# Reading substitutions in a minibinder against YafP

The binder covers a surface of YafP made up of the N-terminal strand, a neighboring helix with the loop leading into it, and part of another helix. YafP is a putative N-acetyltransferase from Gammaproteobacteria, and its partner is a 74-residue minibinder. All structures and binding changes described here come from computation, and none has been checked by experiment.

Target sequence: MTTATEITIRKYRIKDLSPVVRLFTDSVHELTAAAYDETQRYAWASRTPNLDTWQDRLASLETLVAEDGNALAGFISYEPSGAIDLVFTGPNYARQGIASALYQEAEQQLQQKGVKELQTEASVIARPFFEKHGFEVIEEQQVTMKGTQFLRFKMHKTLQGS

Starting binder: MSEKETRVHIITVTLPKNKSTEEERKKEIEKQIKEFKEKFKGKNVKLRFNVFRLETDGKTVRFFIIVFIEEDEQ

Every substitution is in the binder, and each mutant is built from and compared with the best design so far.

## Lysine in place of His9

His9, on the binder's first strand, rests against target Glu6. What does a positive charge do here?

Predicted binding is unchanged, and the starting design stays. Lys9 forms a salt bridge with Glu6, but the cost of taking both charges out of water may offset the attraction.

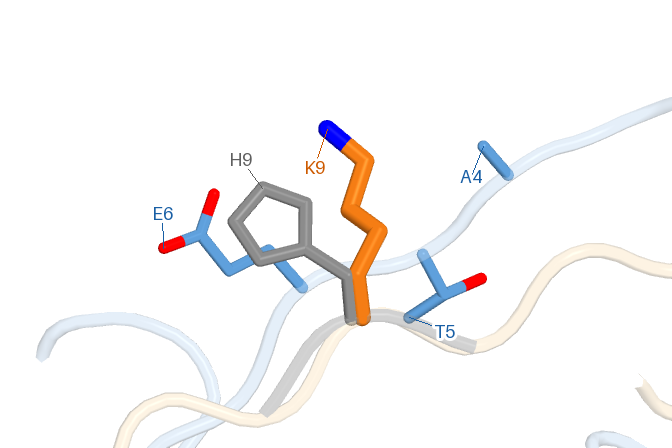
Lysine (orange) in place of His9 (gray), with target Ala4, Thr5 and Glu6 (blue). Each close-up shows one of several predicted models, with close polar atoms joined by dashes; the text goes by what most predictions agree on, which may be fewer bonds.

## Isoleucine in place of Thr6, serine in place of Asn18, isoleucine in place of Phe49

First-strand Thr6 shares a backbone hydrogen bond with target Ile9, while loop residue Asn18 and second-strand Phe49 make no lasting target contact. How does this mutant fare?

Predicted binding is improved, and all three substitutions are carried forward. Ile6 keeps the backbone bond and also meets target Glu105, while binder Arg62 no longer sits near the like-charged target Arg95. Ser18 and Ile49 stay off the interface, so Ile6 is the likeliest contributor, though it is not tested alone.

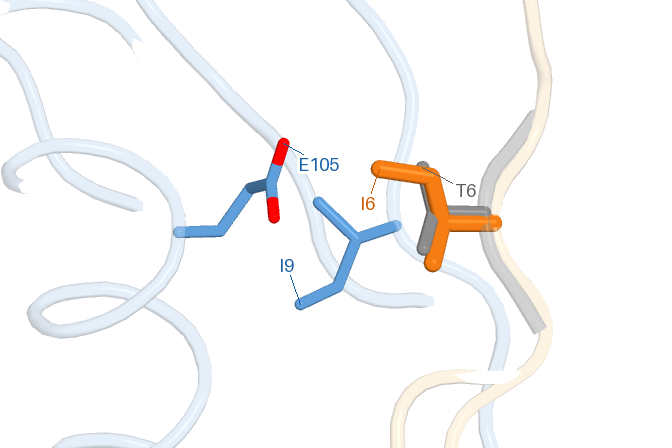
Isoleucine in place of Thr6, with target Ile9 and Glu105.

## Leucine in place of Val8, methionine in place of Ile11, glutamine in place of Phe52

On the first strand, Val8 bonds to the backbone of target Ile7 and nestles against Ile7 and Ile9, while Ile11 grazes target residues 2 to 4. Second-strand Phe52 lies against target Lys132 and His133. What follows from changing all three?

The predicted effect is negative, and the mutant is dropped. Leu8 adds target Ala101, and Met11 remains peripheral. Gln52 only brushes its neighbors, and binder Leu54 loses target Lys132. Lost nonpolar packing may be responsible, although crowding by Leu8 is also possible.

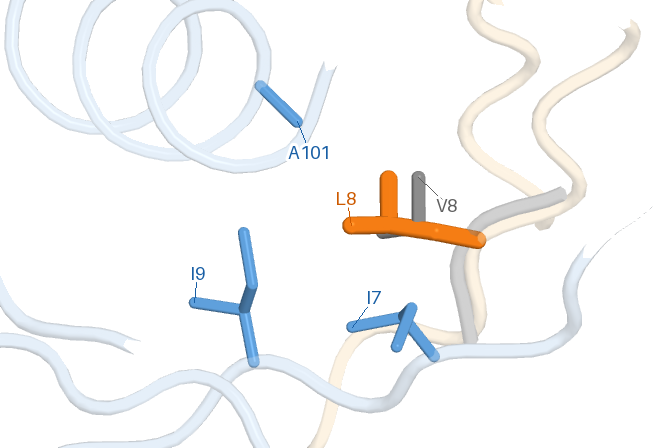
Leucine in place of Val8, with target Ile7, Ile9 and Ala101.

## Asparagine in place of Thr12

First-strand Thr12 pairs with target Thr3 through the backbone. Does another small polar side chain matter?

Predicted binding is unchanged, so threonine stays. Asn12 keeps the pairing, which probably explains the tolerance, even though binder Leu54 slips off target Lys132.

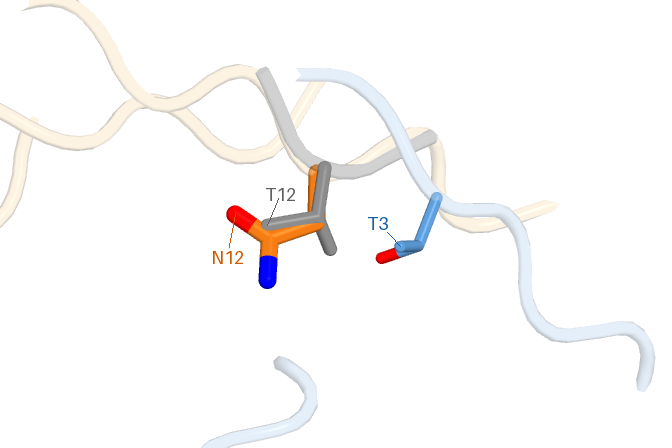
Asparagine in place of Thr12, with target Thr3.

## Tyrosine in place of Glu3, phenylalanine in place of Ile11, glutamine in place of Arg48

Loop residue Glu3 skims target Lys11, and Ile11 skims target residues 2 to 4. Second-strand Arg48 forms a salt bridge with target Glu105 and leans on Gln108. What does this combination do?

It reduces predicted binding and is set aside. Tyr3 finds no stable partner, Phe11 settles against target Thr2 and Ala4, and Gln48 hydrogen-bonds to target Gln108. Target Glu105 loses both the salt bridge and its contact with binder Phe68, plausibly outweighing the gains.

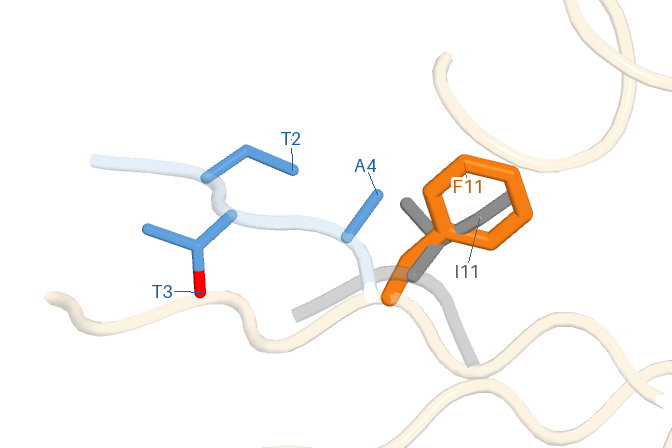
Phenylalanine in place of Ile11, with target Thr2, Thr3 and Ala4.

## Proline in place of Phe68

Third-strand Phe68 covers Ala101, Gln104 and Glu105 on the target helix. How does proline compare?

Predicted binding is reduced, so phenylalanine stays. Pro68 makes no lasting target contact. The missing aromatic surface is a likely cause, and proline may also distort the strand.

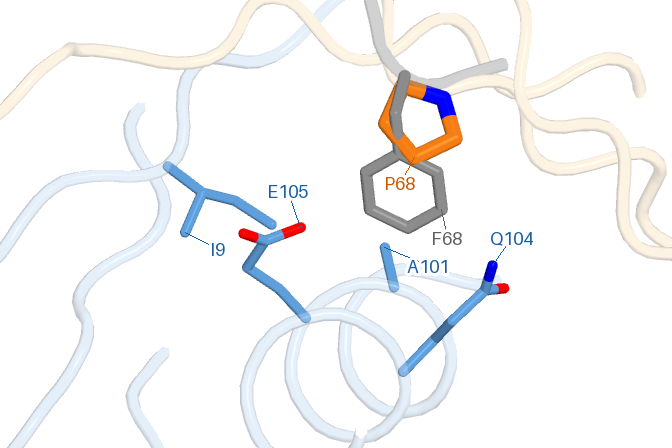
Proline in place of Phe68, with target Ile9, Ala101, Gln104 and Glu105.

## Glutamate in place of Lys34

Lys34, on the binder's helix, has no regular target partner. What does reversing its charge do?

The predicted effect is neutral, and lysine is retained. Glu34 also lies off the interface, where its charge presumably matters little.

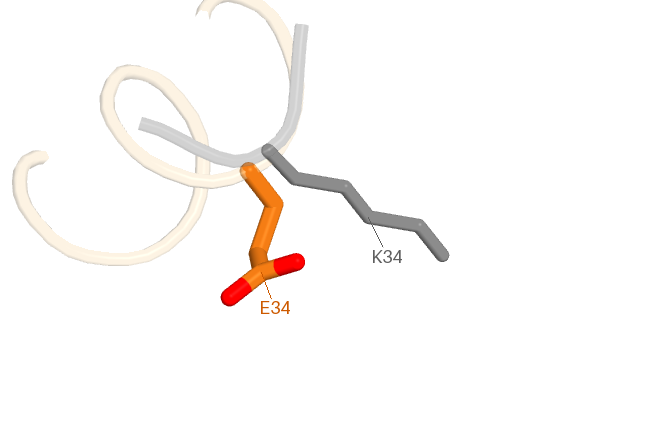
Glutamate in place of Lys34, with no target residue close enough to show.

## Isoleucine in place of Glu70

Third-strand Glu70 makes no persistent target contact. Does a hydrophobic side chain change anything?

Predicted binding stays about the same, and the substitution is not kept. Ile70 apparently finds no target surface to bury itself against.

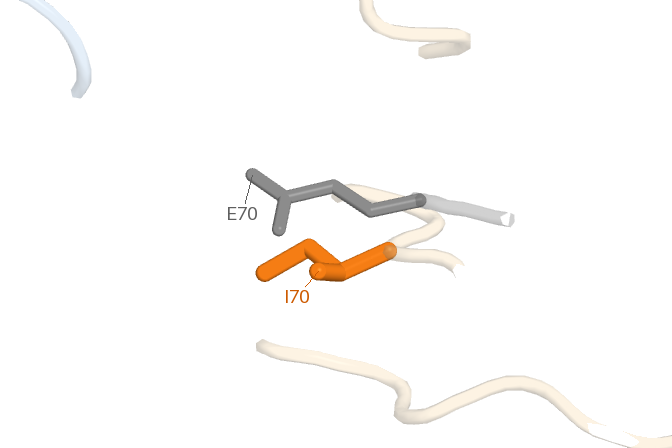
Isoleucine in place of Glu70, with no target residue near enough to draw.

## Asparagine in place of Thr12, isoleucine in place of Val13, serine in place of Phe64

Thr12 pairs with target Thr3, and its neighbor Val13 grazes target Met1 and Thr2. Third-strand Phe64 rests on the target loop at Gln96 and Gly97. What is the net result?

Predicted binding is unchanged, and none is adopted. Ile13 remains marginal and Ser64 only brushes Gly97, but Asn12 adds a hydrogen bond to the backbone of Gln96. That bond may compensate for the lost ring, or the ring may contribute little.

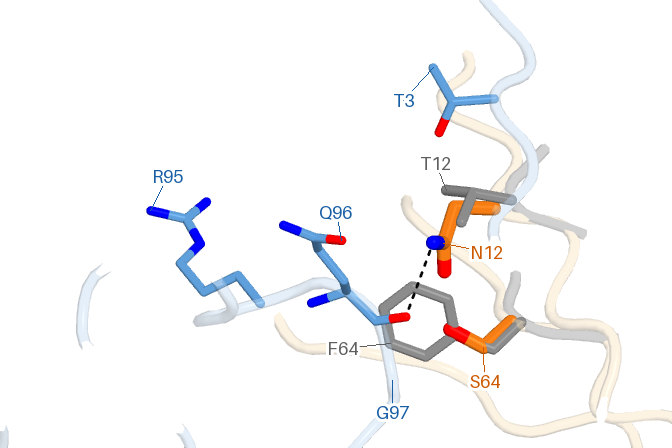
Asparagine in place of Thr12 and serine in place of Phe64, with target Thr3, Arg95, Gln96 and Gly97.

## Lysine in place of Arg7, threonine in place of Arg48, asparagine in place of Phe68

First-strand Arg7 lightly touches target residues 6 to 8. Arg48 engages target Glu105 and Gln108, and Phe68 covers target Ala101, Gln104 and Glu105. How do smaller side chains fare?

The predicted effect is strongly negative, and the mutant is discarded. Lys7 grazes target Ile7, Thr48 loses hold of the target, and Asn68 offers only a hydrogen bond to Glu105. Removing the salt bridge and aromatic cover together probably loosens the modelled grip on the helix.

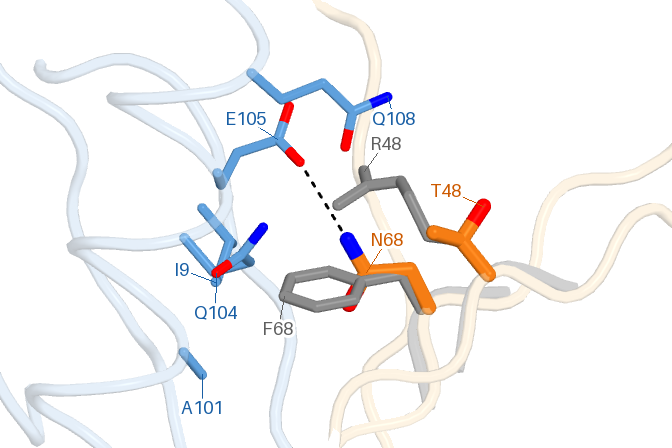
Asparagine in place of Phe68 and threonine in place of Arg48, with target Ala101, Gln104, Glu105 and Gln108.

## Methionine in place of Phe52

Phe52 meets target Lys132 and His133 from the second strand. What happens when a flexible nonpolar chain replaces the ring?

Predicted binding is improved, making this the best design so far. Met52 keeps both contacts and also reaches target Ser100. Its flexibility probably lets it fit between the target's helices better than a rigid ring does.

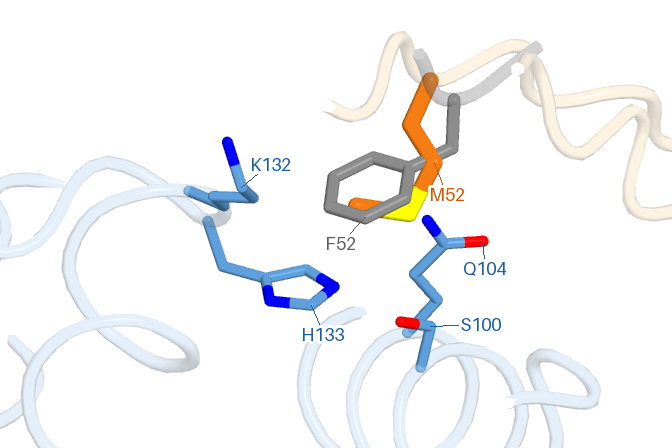
Methionine in place of Phe52, with target Ser100, Gln104, Lys132 and His133.

## Proline in place of Glu71

Glu71 sits late in the third strand, without a steady target partner. What does proline do here?

It leaves predicted binding unchanged and is not kept. Pro71 gains no contact, and a backbone restriction so near the chain's end probably disturbs little.

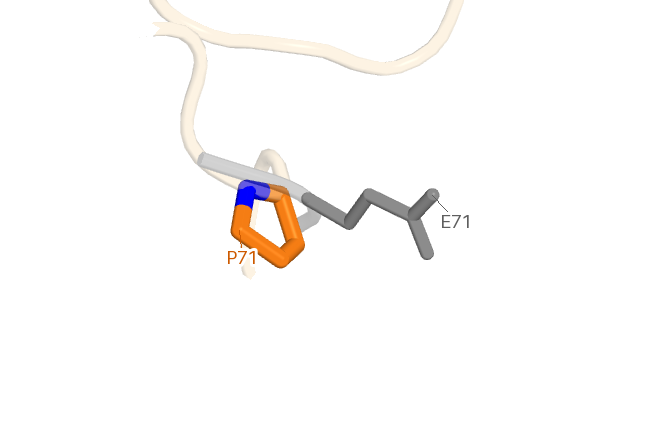
Proline in place of Glu71, with no target residue close enough to show.

## Lysine in place of His9, alongside Met52

In the best design so far, His9 both touches and hydrogen-bonds to target Glu6. How does lysine fare in this setting?

The predicted effect is again neutral, and histidine stays. Lys9 now lies against target Ala4 instead, suggesting that the Glu6 interaction is dispensable.

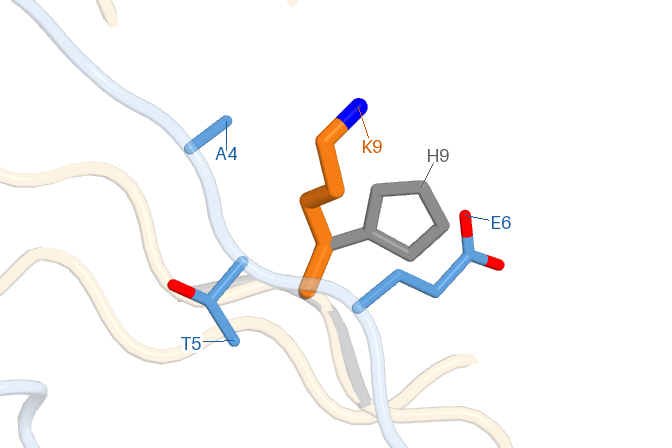
Lysine in place of His9, with target Ala4, Thr5 and Glu6.

## Tyrosine in place of His9

His9 presents a small polar ring to target Glu6. Does a larger ring make a difference?

Predicted binding is unchanged, so tyrosine is not adopted. Tyr9 reproduces both the contact and the hydrogen bond, apparently an even exchange.

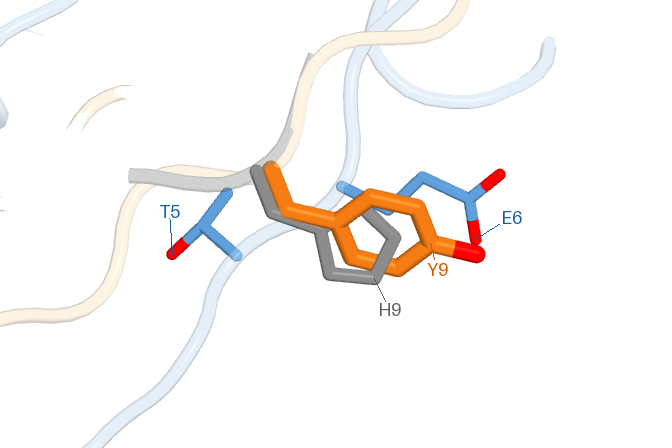
Tyrosine in place of His9, with target Thr5 and Glu6.

## Asparagine in place of Thr12, leucine in place of Lys26, tyrosine in place of Phe63

Thr12 pairs with target Thr3, while the binder's helical Lys26 and third-strand Phe63 lack lasting target contacts. What do these substitutions do together?

Their predicted effect is neutral, and none is carried forward. Asn12 preserves the pairing, and Leu26 and Tyr63 stay off the interface. A new hydrogen bond from binder Gln32 to target Thr2 seems to add little.

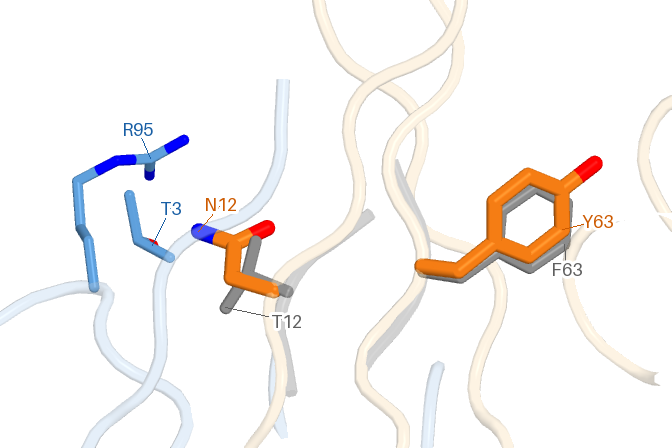
Asparagine in place of Thr12 and tyrosine in place of Phe63, with target Thr3 and Arg95.

## Proline in place of Ile10

First-strand Ile10 bonds to the backbone of target Thr5 and tucks against target Gln96, Gly97 and Ile98. How does the interface respond to proline?

Predicted binding is reduced, and isoleucine stays. Pro10 retains only the Gly97 contact. Proline has no backbone NH to donate, which likely explains the lost strand pairing, and its compact ring covers less surface.

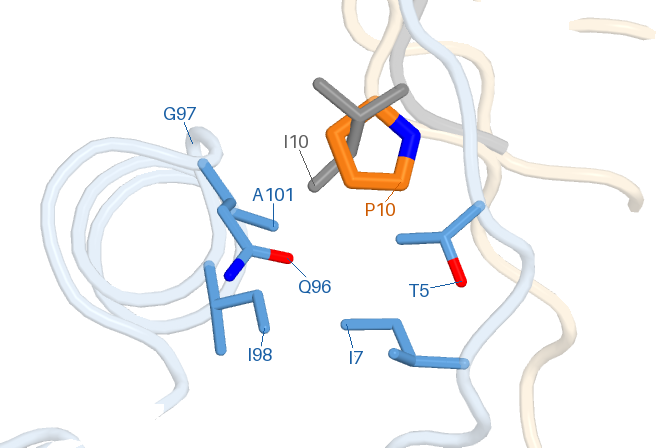
Proline in place of Ile10, with target Thr5, Gln96, Gly97 and Ile98.

## Leucine in place of Ile10, isoleucine in place of Thr12, tryptophan in place of Arg48

Ile10 pairs with target Thr5 and touches target residues 96 to 98, Thr12 pairs with target Thr3, and Arg48 engages target Glu105 and Gln108. What comes of a more hydrophobic set?

Predicted binding is sharply reduced, and the mutant is dropped. Both backbone pairings survive, with Leu10 touching target Ile7, Gly97 and Ile98 and Ile12 reaching target Gln96. Trp48 makes no stable contact. The lost salt bridge is the leading suspect, though the substitutions cannot be separated.

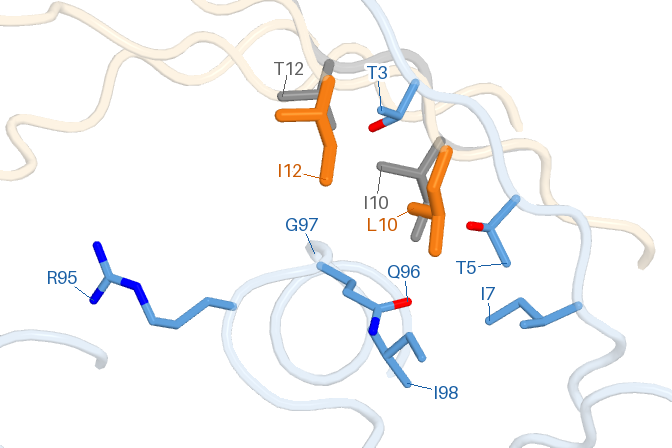
Leucine in place of Ile10 and isoleucine in place of Thr12, with target Thr3, Thr5, Ile7 and Arg95 to Ile98.

## Asparagine in place of Val8

Val8 pairs with the backbone of target Ile7 and sits against Ile7 and Ile9. What does a polar side chain of similar size do?

The predicted effect is strongly negative, so valine stays. The binder sits differently on the target, and Asn8 trades the old contacts for a hydrogen bond to target Ser100. An amide is probably costly to bury beside isoleucines.

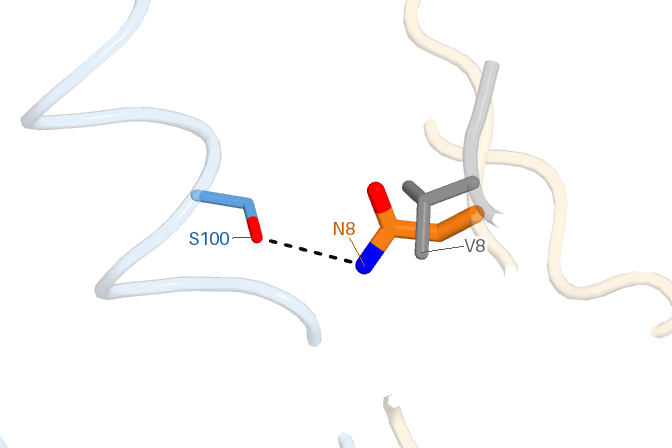
Asparagine in place of Val8, with target Ser100 and the previous binder overlaid on the new binding position.

## The resulting design

The best design overall has isoleucine in place of Thr6, serine in place of Asn18, isoleucine in place of Phe49 and methionine in place of Phe52. Its predicted binding is improved over the start, and its interface is modelled with confidence.

Final binder: MSEKEIRVHIITVTLPKSKSTEEERKKEIEKQIKEFKEKFKGKNVKLRINVMRLETDGKTVRFFIIVFIEEDEQ

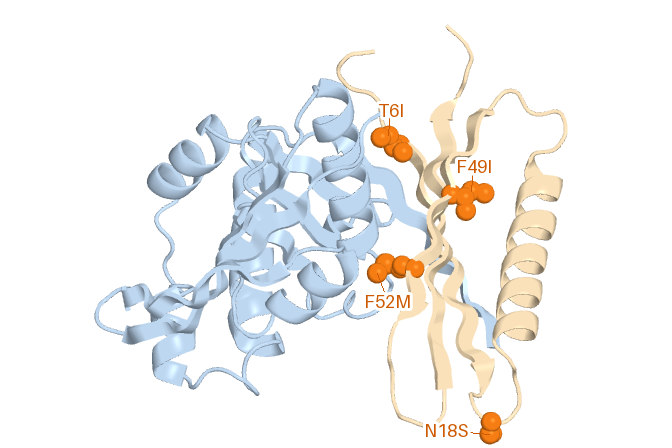
The final complex, with the target pale blue, the binder pale orange and side chains that differ from the start as orange spheres.

## What YafP wants from a binder

The predictions favor a binder strand that pairs with the target's N-terminal strand through positions 6, 8, 10, 12 and 14. Along it, they favor compact, nonpolar valine at 8, isoleucine at 10 and possibly isoleucine at 6. Position 9 accepts histidine, lysine or tyrosine, and position 12 accepts threonine or asparagine.

Over the target's helices, they favor flexible, nonpolar methionine at binder position 52 and phenylalanine at 68. Arginine at 48, facing target Glu105, also appears valuable: every mutant lacking it has reduced predicted binding, although each carries other substitutions.

The predictions argue against proline at 10 or 68, a polar amide at 8, and probably the loss of positive charge at 48. Extra hydrophobic bulk brings no predicted gain at 70, where it meets no target surface.